# Mutating an antibody Fv against TonB

The target was the energy transducer TonB from Alphaproteobacteria.

Target sequence: AQQAAQASAPAAPTARRGAADGLDVSAPPGASRNYAAKVRSWLYAHKIYPRRARMRHEEGRVQVRFVIDRAGVLIEGVIIQGSGNGALDEEAAAMMRRASPFPKAPGDVPGERIEFVAPIEFILPV

Starting Fv, with heavy (HC) and light (LC) chains each numbered sequentially: VH: QVQLVQSGAEVKKPGASVKVSCKASGYISRRHHLHWVRQAPGQGLEWMGETNFGSGSTTYNEKFKGKATMTRDTSTSTAYMELSSLRSEDTAVYYCTIYTLRLRALIYWGQGTLVTVSS VL: DIVMTQTPLSLSVTPGQPASISCRSSQSLDLDDGNYYLEWYLQKPGQSPKLLIYKVSNRASGVPDRFSGSGSGTGFTLKISRVEAEDVGVYYCFQHLLYPFTFGGGTKLEIK

Modelled complex:
């Protein structure tokens, strides 16, 4: 679990490494699912398939954890499970930074900091 | 099409180790991920981890970190899983299976390898 | 971890009658990205598991059209419109949205 490139932030608050436990727990039912979906869609719209990986037909899956404030500003982003491909892992980290700021948290989503865990898949068409 | 052939059944004493092999025939590429799934007697299926066949990178279910070591040899198209410090609760059938990104599913399965740990 | 809960634990069905198996996840499996992270597998007696349904509702190659899958969010269903003798076995749902990937506990189907 320590082989992925990681930011300097440890797994301190409530989330555990490799767990999906935090994503839907931080917000009310229904409202949090809508916001979580919006945040993930926003993140995925910022994905760029690295040119070198595309040319080599390299595919993979990265699992990330990120924390935003209520204005959608990225506080922390880490790779919790890397793909085994440096270019793909670097893009996962970069896309989290590019996506900041994310959509603002609605009033019915509680907390000053909101945590998300998401897969990022790099798959090429046939 | 891909066929997965696993090594034969093993009987081991507690404290020993075992290495299960899974040989792929047919086309294997860097796009294939090989997964290991266990099934204890009378129990359901449990995902143990996966190995990217191209890179050799492995993602483990945390439950099996330190117990299982997953590797592969691209020259023989064979994946391996070694279980260490065997205990009676490690008795199970161990399956290898291949994930295809196109279907997003575990489509090719080995026949399973029974590992029995008894004193 | 995403917990997958299947109901019922077992079914005993008269041939020709329908069957329905439920799977609920502890977290939503919807990412609204056009991808779906829920499959169904059948393990016939003495055999390895075999893919039945991928992406919630798509039948794998060779799977009869009496099998159908549906669902979204946290709730998913496998239906068999008319159960046949060859359908005997244990059915598992499986999620691969987040690590660790997890199976449901299984539903045993038997012929009455």

All structures and effects on binding were computed, and none was tested experimentally.

## Round 1: LC His96Phe

LC His96, in CDR-L3, only grazed target Arg61. After mutation to phenylalanine, predicted binding remained comparable. The new residue hydrogen-bonded to Arg61 through its backbone, which suggested that the ring itself added little. The starting Fv remained the working design.

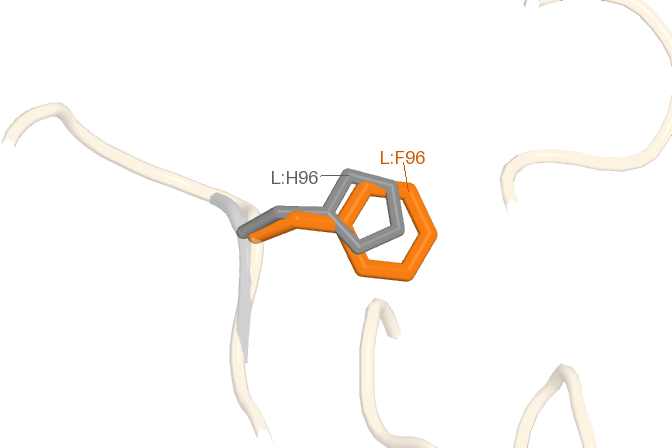
LC His96Phe, with the old side chain gray and the new one orange; target residues, blue in close-ups, were too distant to draw here. The close-ups each come from a single predicted structure, whose polar contacts are dashed; the description keeps to bonds found in a majority of the models.

## Round 2: LC Ser28Asp

LC Ser28, in CDR-L1, rested against Arg33 in a target helix. The modeled effect of replacing it with aspartate was favorable. Asp28 kept that contact, and LC Tyr37 gained a hydrogen bond to target Glu121. A carboxylate beside the positively charged arginine probably improved charge complementarity. The mutation was carried forward.

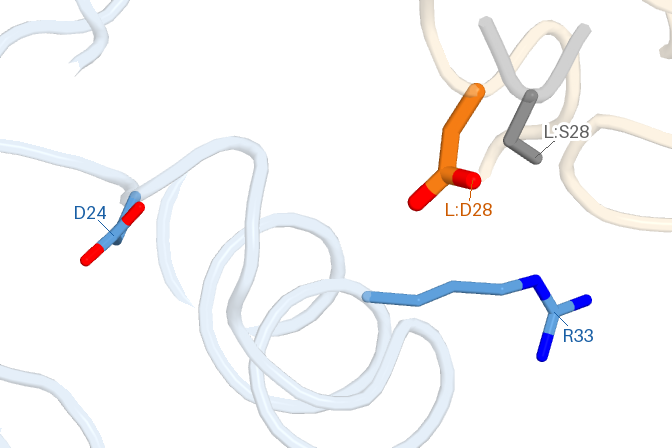
LC Ser28Asp with target Asp24 and Arg33.

## Round 3: HC Arg31Ala

HC Arg31, in CDR-H1, lay against target Glu59, formed a salt bridge with it and hydrogen-bonded to the backbone of target Leu124. When alanine was substituted, predicted binding went down sharply. Ala31 still touched Glu59, but a methyl group could supply neither polar interaction, the likely cause of the loss. Arginine was retained.

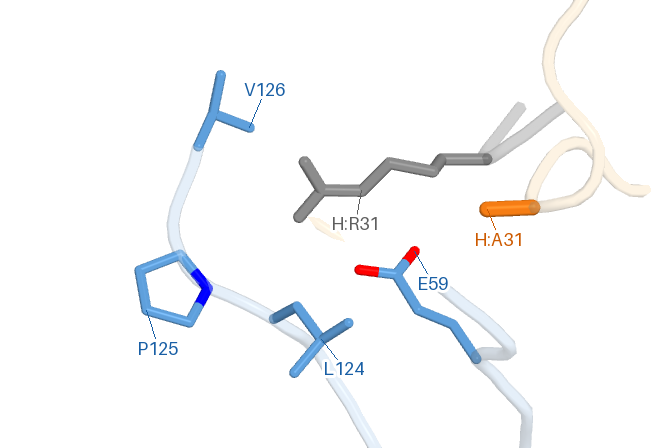
HC Arg31Ala with target Glu59, Leu124, Pro125 and Val126.

## Round 4: LC His96Thr

In the working design, the backbone of LC His96 now hydrogen-bonded to target Arg61. Threonine was tried, and binding rose, according to the model.

Thr96 itself scarcely reached Arg61, but the Fv shifted and made new contacts: HC Leu101 with target Glu59, HC Arg104 with target Glu121, and LC Tyr37 with target Pro119. A side chain smaller than histidine or phenylalanine may have let the surrounding loops settle more closely. The mutation joined the working design.

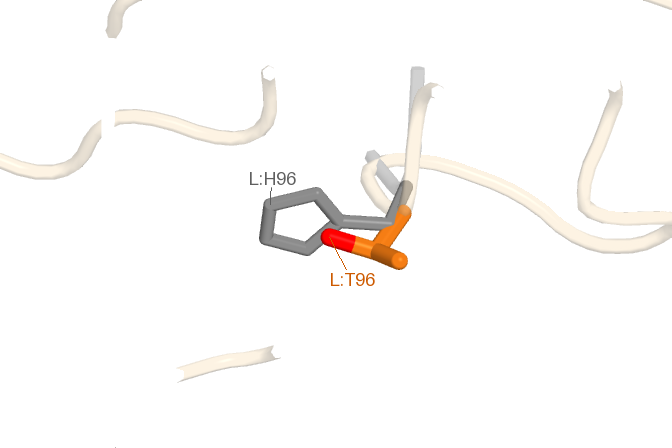
LC His96Thr, with no target residue near enough to draw.

## Round 5: HC Leu34Ile

HC Leu34, in CDR-H1, had no consistent contact with the target. With isoleucine present, predicted binding appeared unaffected. Ile34 likewise stayed out of the interface. As the pose shifted, HC Arg31 gained a hydrogen bond to the backbone of target Pro125 while HC Arg104 lost its packing against target Glu121, changes that perhaps offset each other. The mutation was not kept.

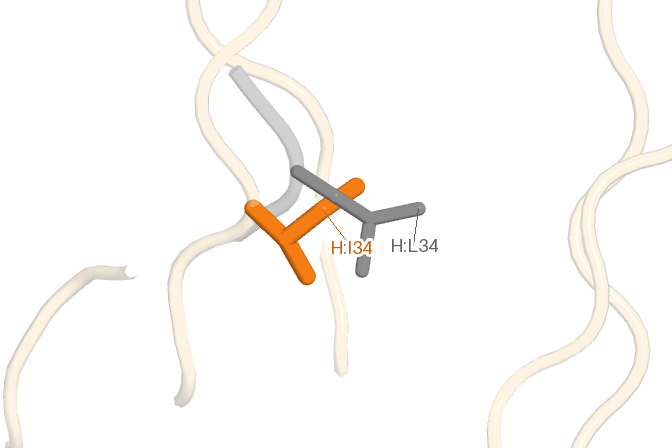
HC Leu34Ile, with no target residue within drawing range.

## Round 6: LC Phe101Leu

LC Phe101, in CDR-L3, lay against Arg61 on a target strand. After mutation to leucine, computed binding deteriorated. Leu101 made no lasting target contact, although HC Arg31 gained a hydrogen bond to the backbone of target Pro125 in the altered pose. The flat ring probably met the arginine in a way the shorter, branched leucine could not. Phenylalanine stayed.

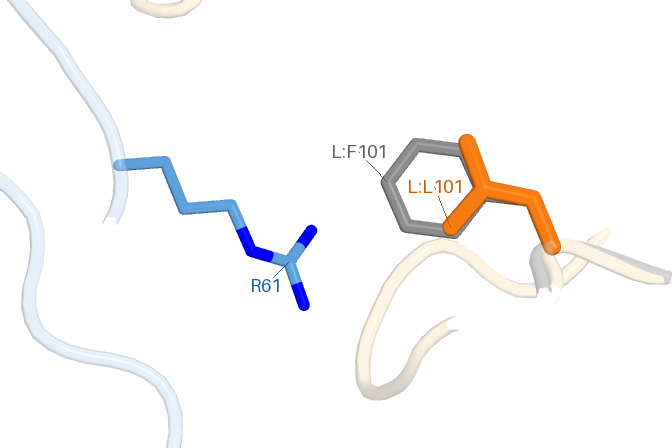
LC Phe101Leu with target Arg61, the previous binder superimposed on the new pose.

## Round 7: LC Leu31Ala

LC Leu31, in CDR-L1, nestled against Arg40 and Tyr44 on the target's helical surface. The predicted effect of shortening it to alanine was strongly detrimental. Both contacts vanished, the Fv moved, and HC Leu101 parted from target Glu59. Leucine's nonpolar bulk seemed to anchor this side of the interface, and it was retained.

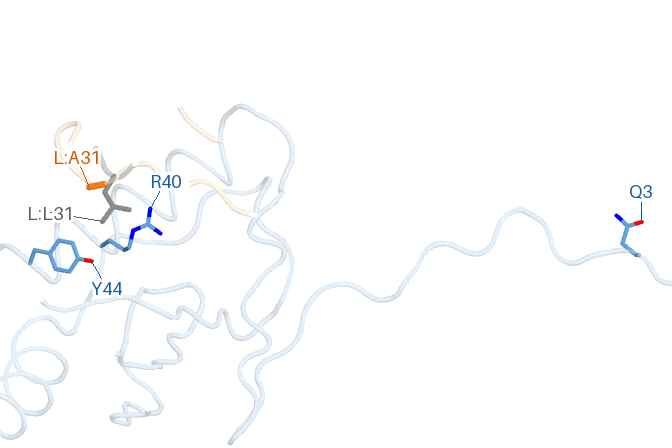
LC Leu31Ala with target Gln3, Arg40 and Tyr44.

## Round 8: LC Asp32Val

LC Asp32, the next residue in CDR-L1, touched target Ala37. When valine was substituted, modeled binding stayed flat. Val32 instead met target Arg40 and Ser41, while a shift in pose separated LC Tyr37 from target Pro119. One set of contacts was apparently exchanged for another of similar value. The working design was unchanged.

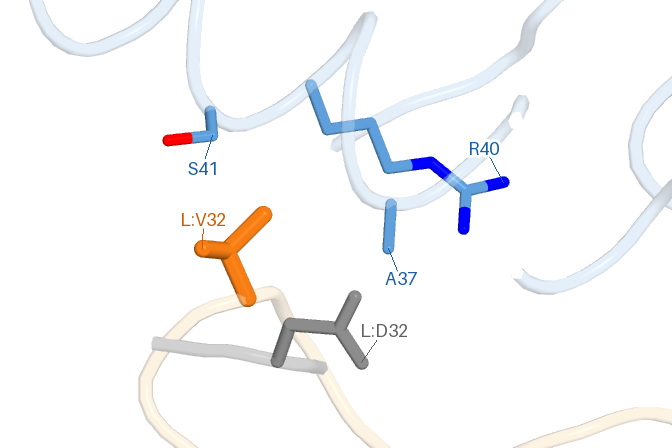
LC Asp32Val with target Ala37, Arg40 and Ser41, the previous binder overlaid on the new pose.

## Round 9: LC Leu97Phe

LC Leu97, in CDR-L3, sat against target Pro119 and hydrogen-bonded through its backbone to target Arg61. Phenylalanine was tried, and binding rose in the model.

Phe97 preserved both interactions. In the adjusted pose, HC Arg30 hydrogen-bonded to the backbone of target Arg56, HC Leu101 reached target Glu121, and LC Leu31 traded target Tyr44 for Ala36. Aromatic rings often stack well on proline, so the gain may have come from that pairing, the repositioning or both. The mutation was carried forward.

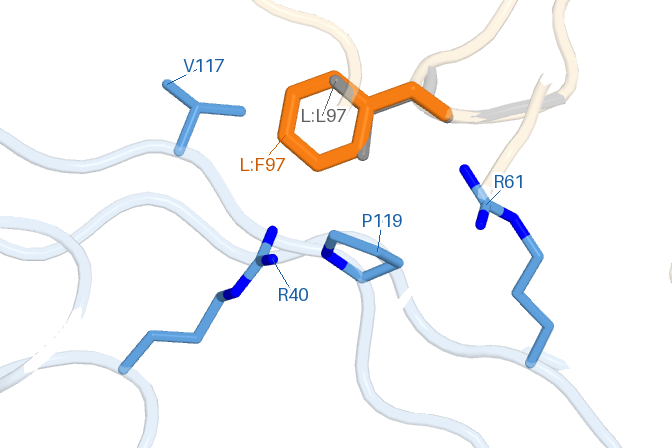
LC Leu97Phe with target Arg40, Arg61, Val117 and Pro119, the previous binder overlaid on the new pose.

## Round 10: LC Phe101Tyr

LC Phe101 still leaned on target Arg61. With tyrosine in its place, predicted binding appeared diminished. Tyr101 kept the packing and added a hydrogen bond to Arg61, so the local contacts did not explain the decline. The accompanying shift, which drew HC Leu101 away from target Glu121, may have contributed, as may the cost of removing water from the hydroxyl. The mutation was discarded.

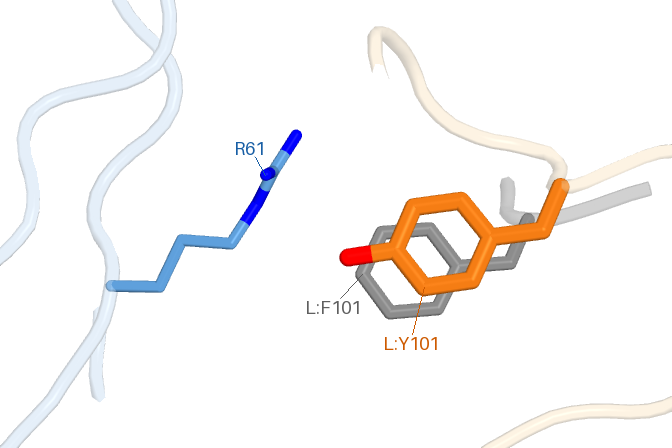
LC Phe101Tyr with target Arg61.

## Round 11: HC Thr59Tyr

HC Thr59, in CDR-H2, both touched and hydrogen-bonded to target Gln81. After mutation to tyrosine, modeled binding deteriorated.

Tyr59 kept the contact but lost the hydrogen bond, and its bulk probably displaced the Fv. HC Ser55 reached target Gly84, but HC Arg30 lost its bond to target Arg56, LC Leu31 left target Ala36, and the salt bridge from LC Asp33 to target Arg40 broke. Threonine was retained.

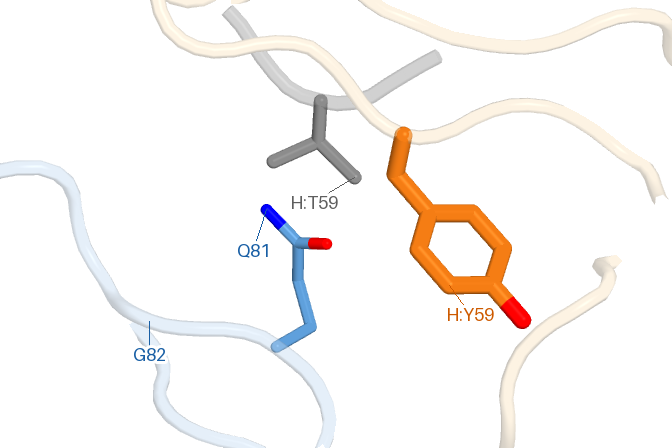
HC Thr59Tyr with target Gln81 and Gly82.

## Round 12: HC His33Asp

HC His33, in CDR-H1, made only glancing contact with target Glu59. The computed effect of mutating it to aspartate was neutral. The pose shifted, and Asp33 had no persistent target partner, suggesting that this position contributed little with either residue. The working design kept histidine.

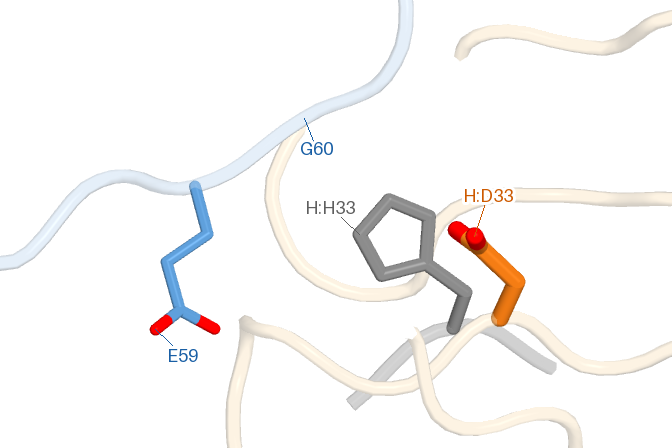
HC His33Asp with target Glu59 and Gly60.

## Round 13: LC Leu31Thr

LC Leu31 by now lay across target Ala36, Ala37 and Arg40. When threonine was substituted, predicted binding went down. Thr31 held none of these contacts. As the Fv moved, LC Asp32 picked up target Ala37, while HC Leu101 lost target Glu121. Like alanine, threonine was probably too short to reach the helix. Leucine stayed.

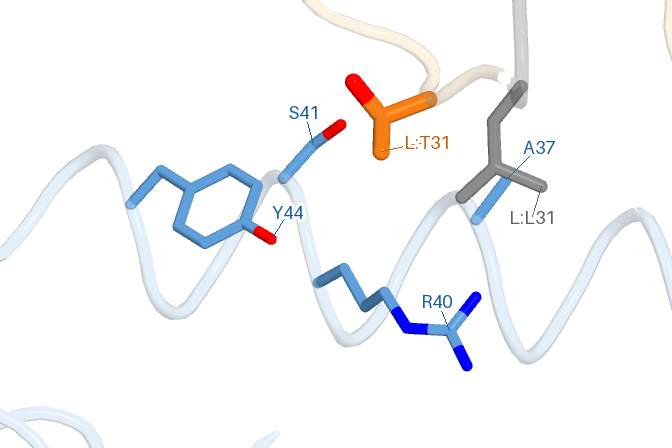
LC Leu31Thr with target Ala37, Arg40, Ser41 and Tyr44, the previous binder superimposed on the new pose.

## Round 14: LC Leu98Asn

LC Leu98, in CDR-L3, contacted the target strand residues Gln63 and Val117. Asparagine was tried, and binding dropped steeply, according to the model.

Asn98 stayed against Gln63 and hydrogen-bonded to it, but lost Val117. The pose changed, taking LC Leu31 off target Ala36 and Ala37, and HC Leu101 off target Glu121. LC Tyr37 now touched Glu121, and the LC Phe97 backbone bonded to Gln63, but these gains apparently could not replace the lost nonpolar packing. The mutation was rejected.

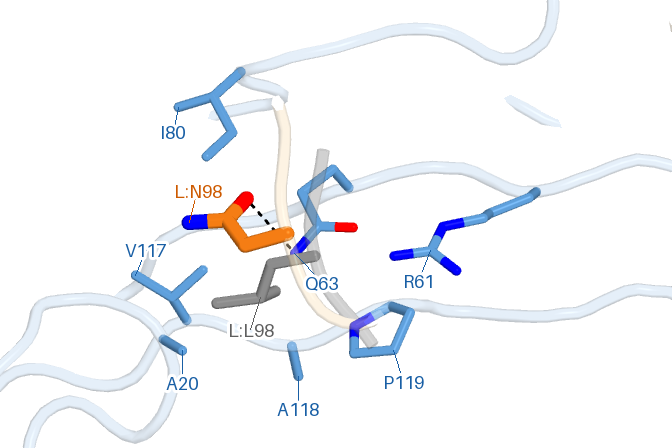
LC Leu98Asn with nearby target residues including Gln63, Val117, Ala118 and Pro119.

## The final design

The best design carried LC Ser28Asp/His96Thr/Leu97Phe with an unchanged HC. It was predicted to bind far better than the starting Fv, and its interface was modeled with confidence.

Final sequence: VH: QVQLVQSGAEVKKPGASVKVSCKASGYISRRHHLHWVRQAPGQGLEWMGETNFGSGSTTYNEKFKGKATMTRDTSTSTAYMELSSLRSEDTAVYYCTIYTLRLRALIYWGQGTLVTVSS VL: DIVMTQTPLSLSVTPGQPASISCRSSQDLDLDDGNYYLEWYLQKPGQSPKLLIYKVSNRASGVPDRFSGSGSGTGFTLKISRVEAEDVGVYYCFQTFLYPFTFGGGTKLEIK

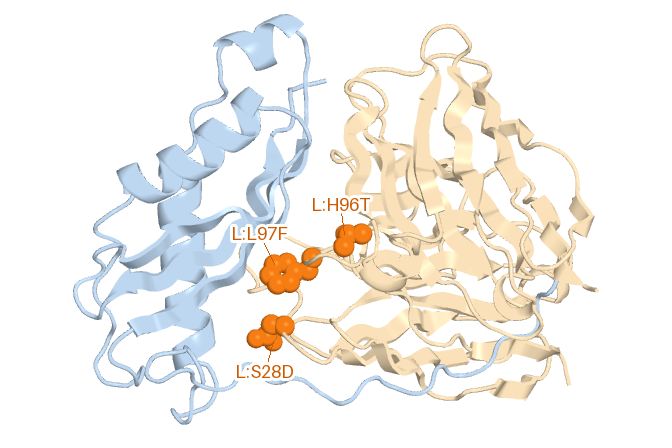
The final complex, with TonB pale blue, the Fv pale orange and the LC Ser28Asp/His96Thr/Leu97Phe side chains as orange spheres.

## What the predictions favored

Along the target's helical surface, the predictions favored acidic residues flanking a large nonpolar one. In the final model, LC Asp28 and Asp33 formed salt bridges with target Arg33 and Arg40, respectively, while LC Leu31 covered target Ala36, Ala37 and Arg40.

Against the strands, they favored aromatic and nonpolar side chains: LC Phe97 on target Pro119, LC Leu98 on target Val117, and LC Phe101 on target Arg61. Compact threonines were preferred at LC position 96 and at HC position 59, the latter hydrogen-bonding to target Gln81.

At the target's acidic loop, they favored the long, positive HC Arg31 opposite Glu59. HC Arg30, Leu101 and Arg104 and LC Tyr99 also lined the interface, but were never varied.

The changes to avoid were shortening LC Leu31, truncating HC Arg31, making LC Leu98 polar, replacing LC Phe101 with leucine or tyrosine, and placing a bulky ring at HC position 59. An added hydrogen bond did not improve predicted binding when it came at the expense of established packing.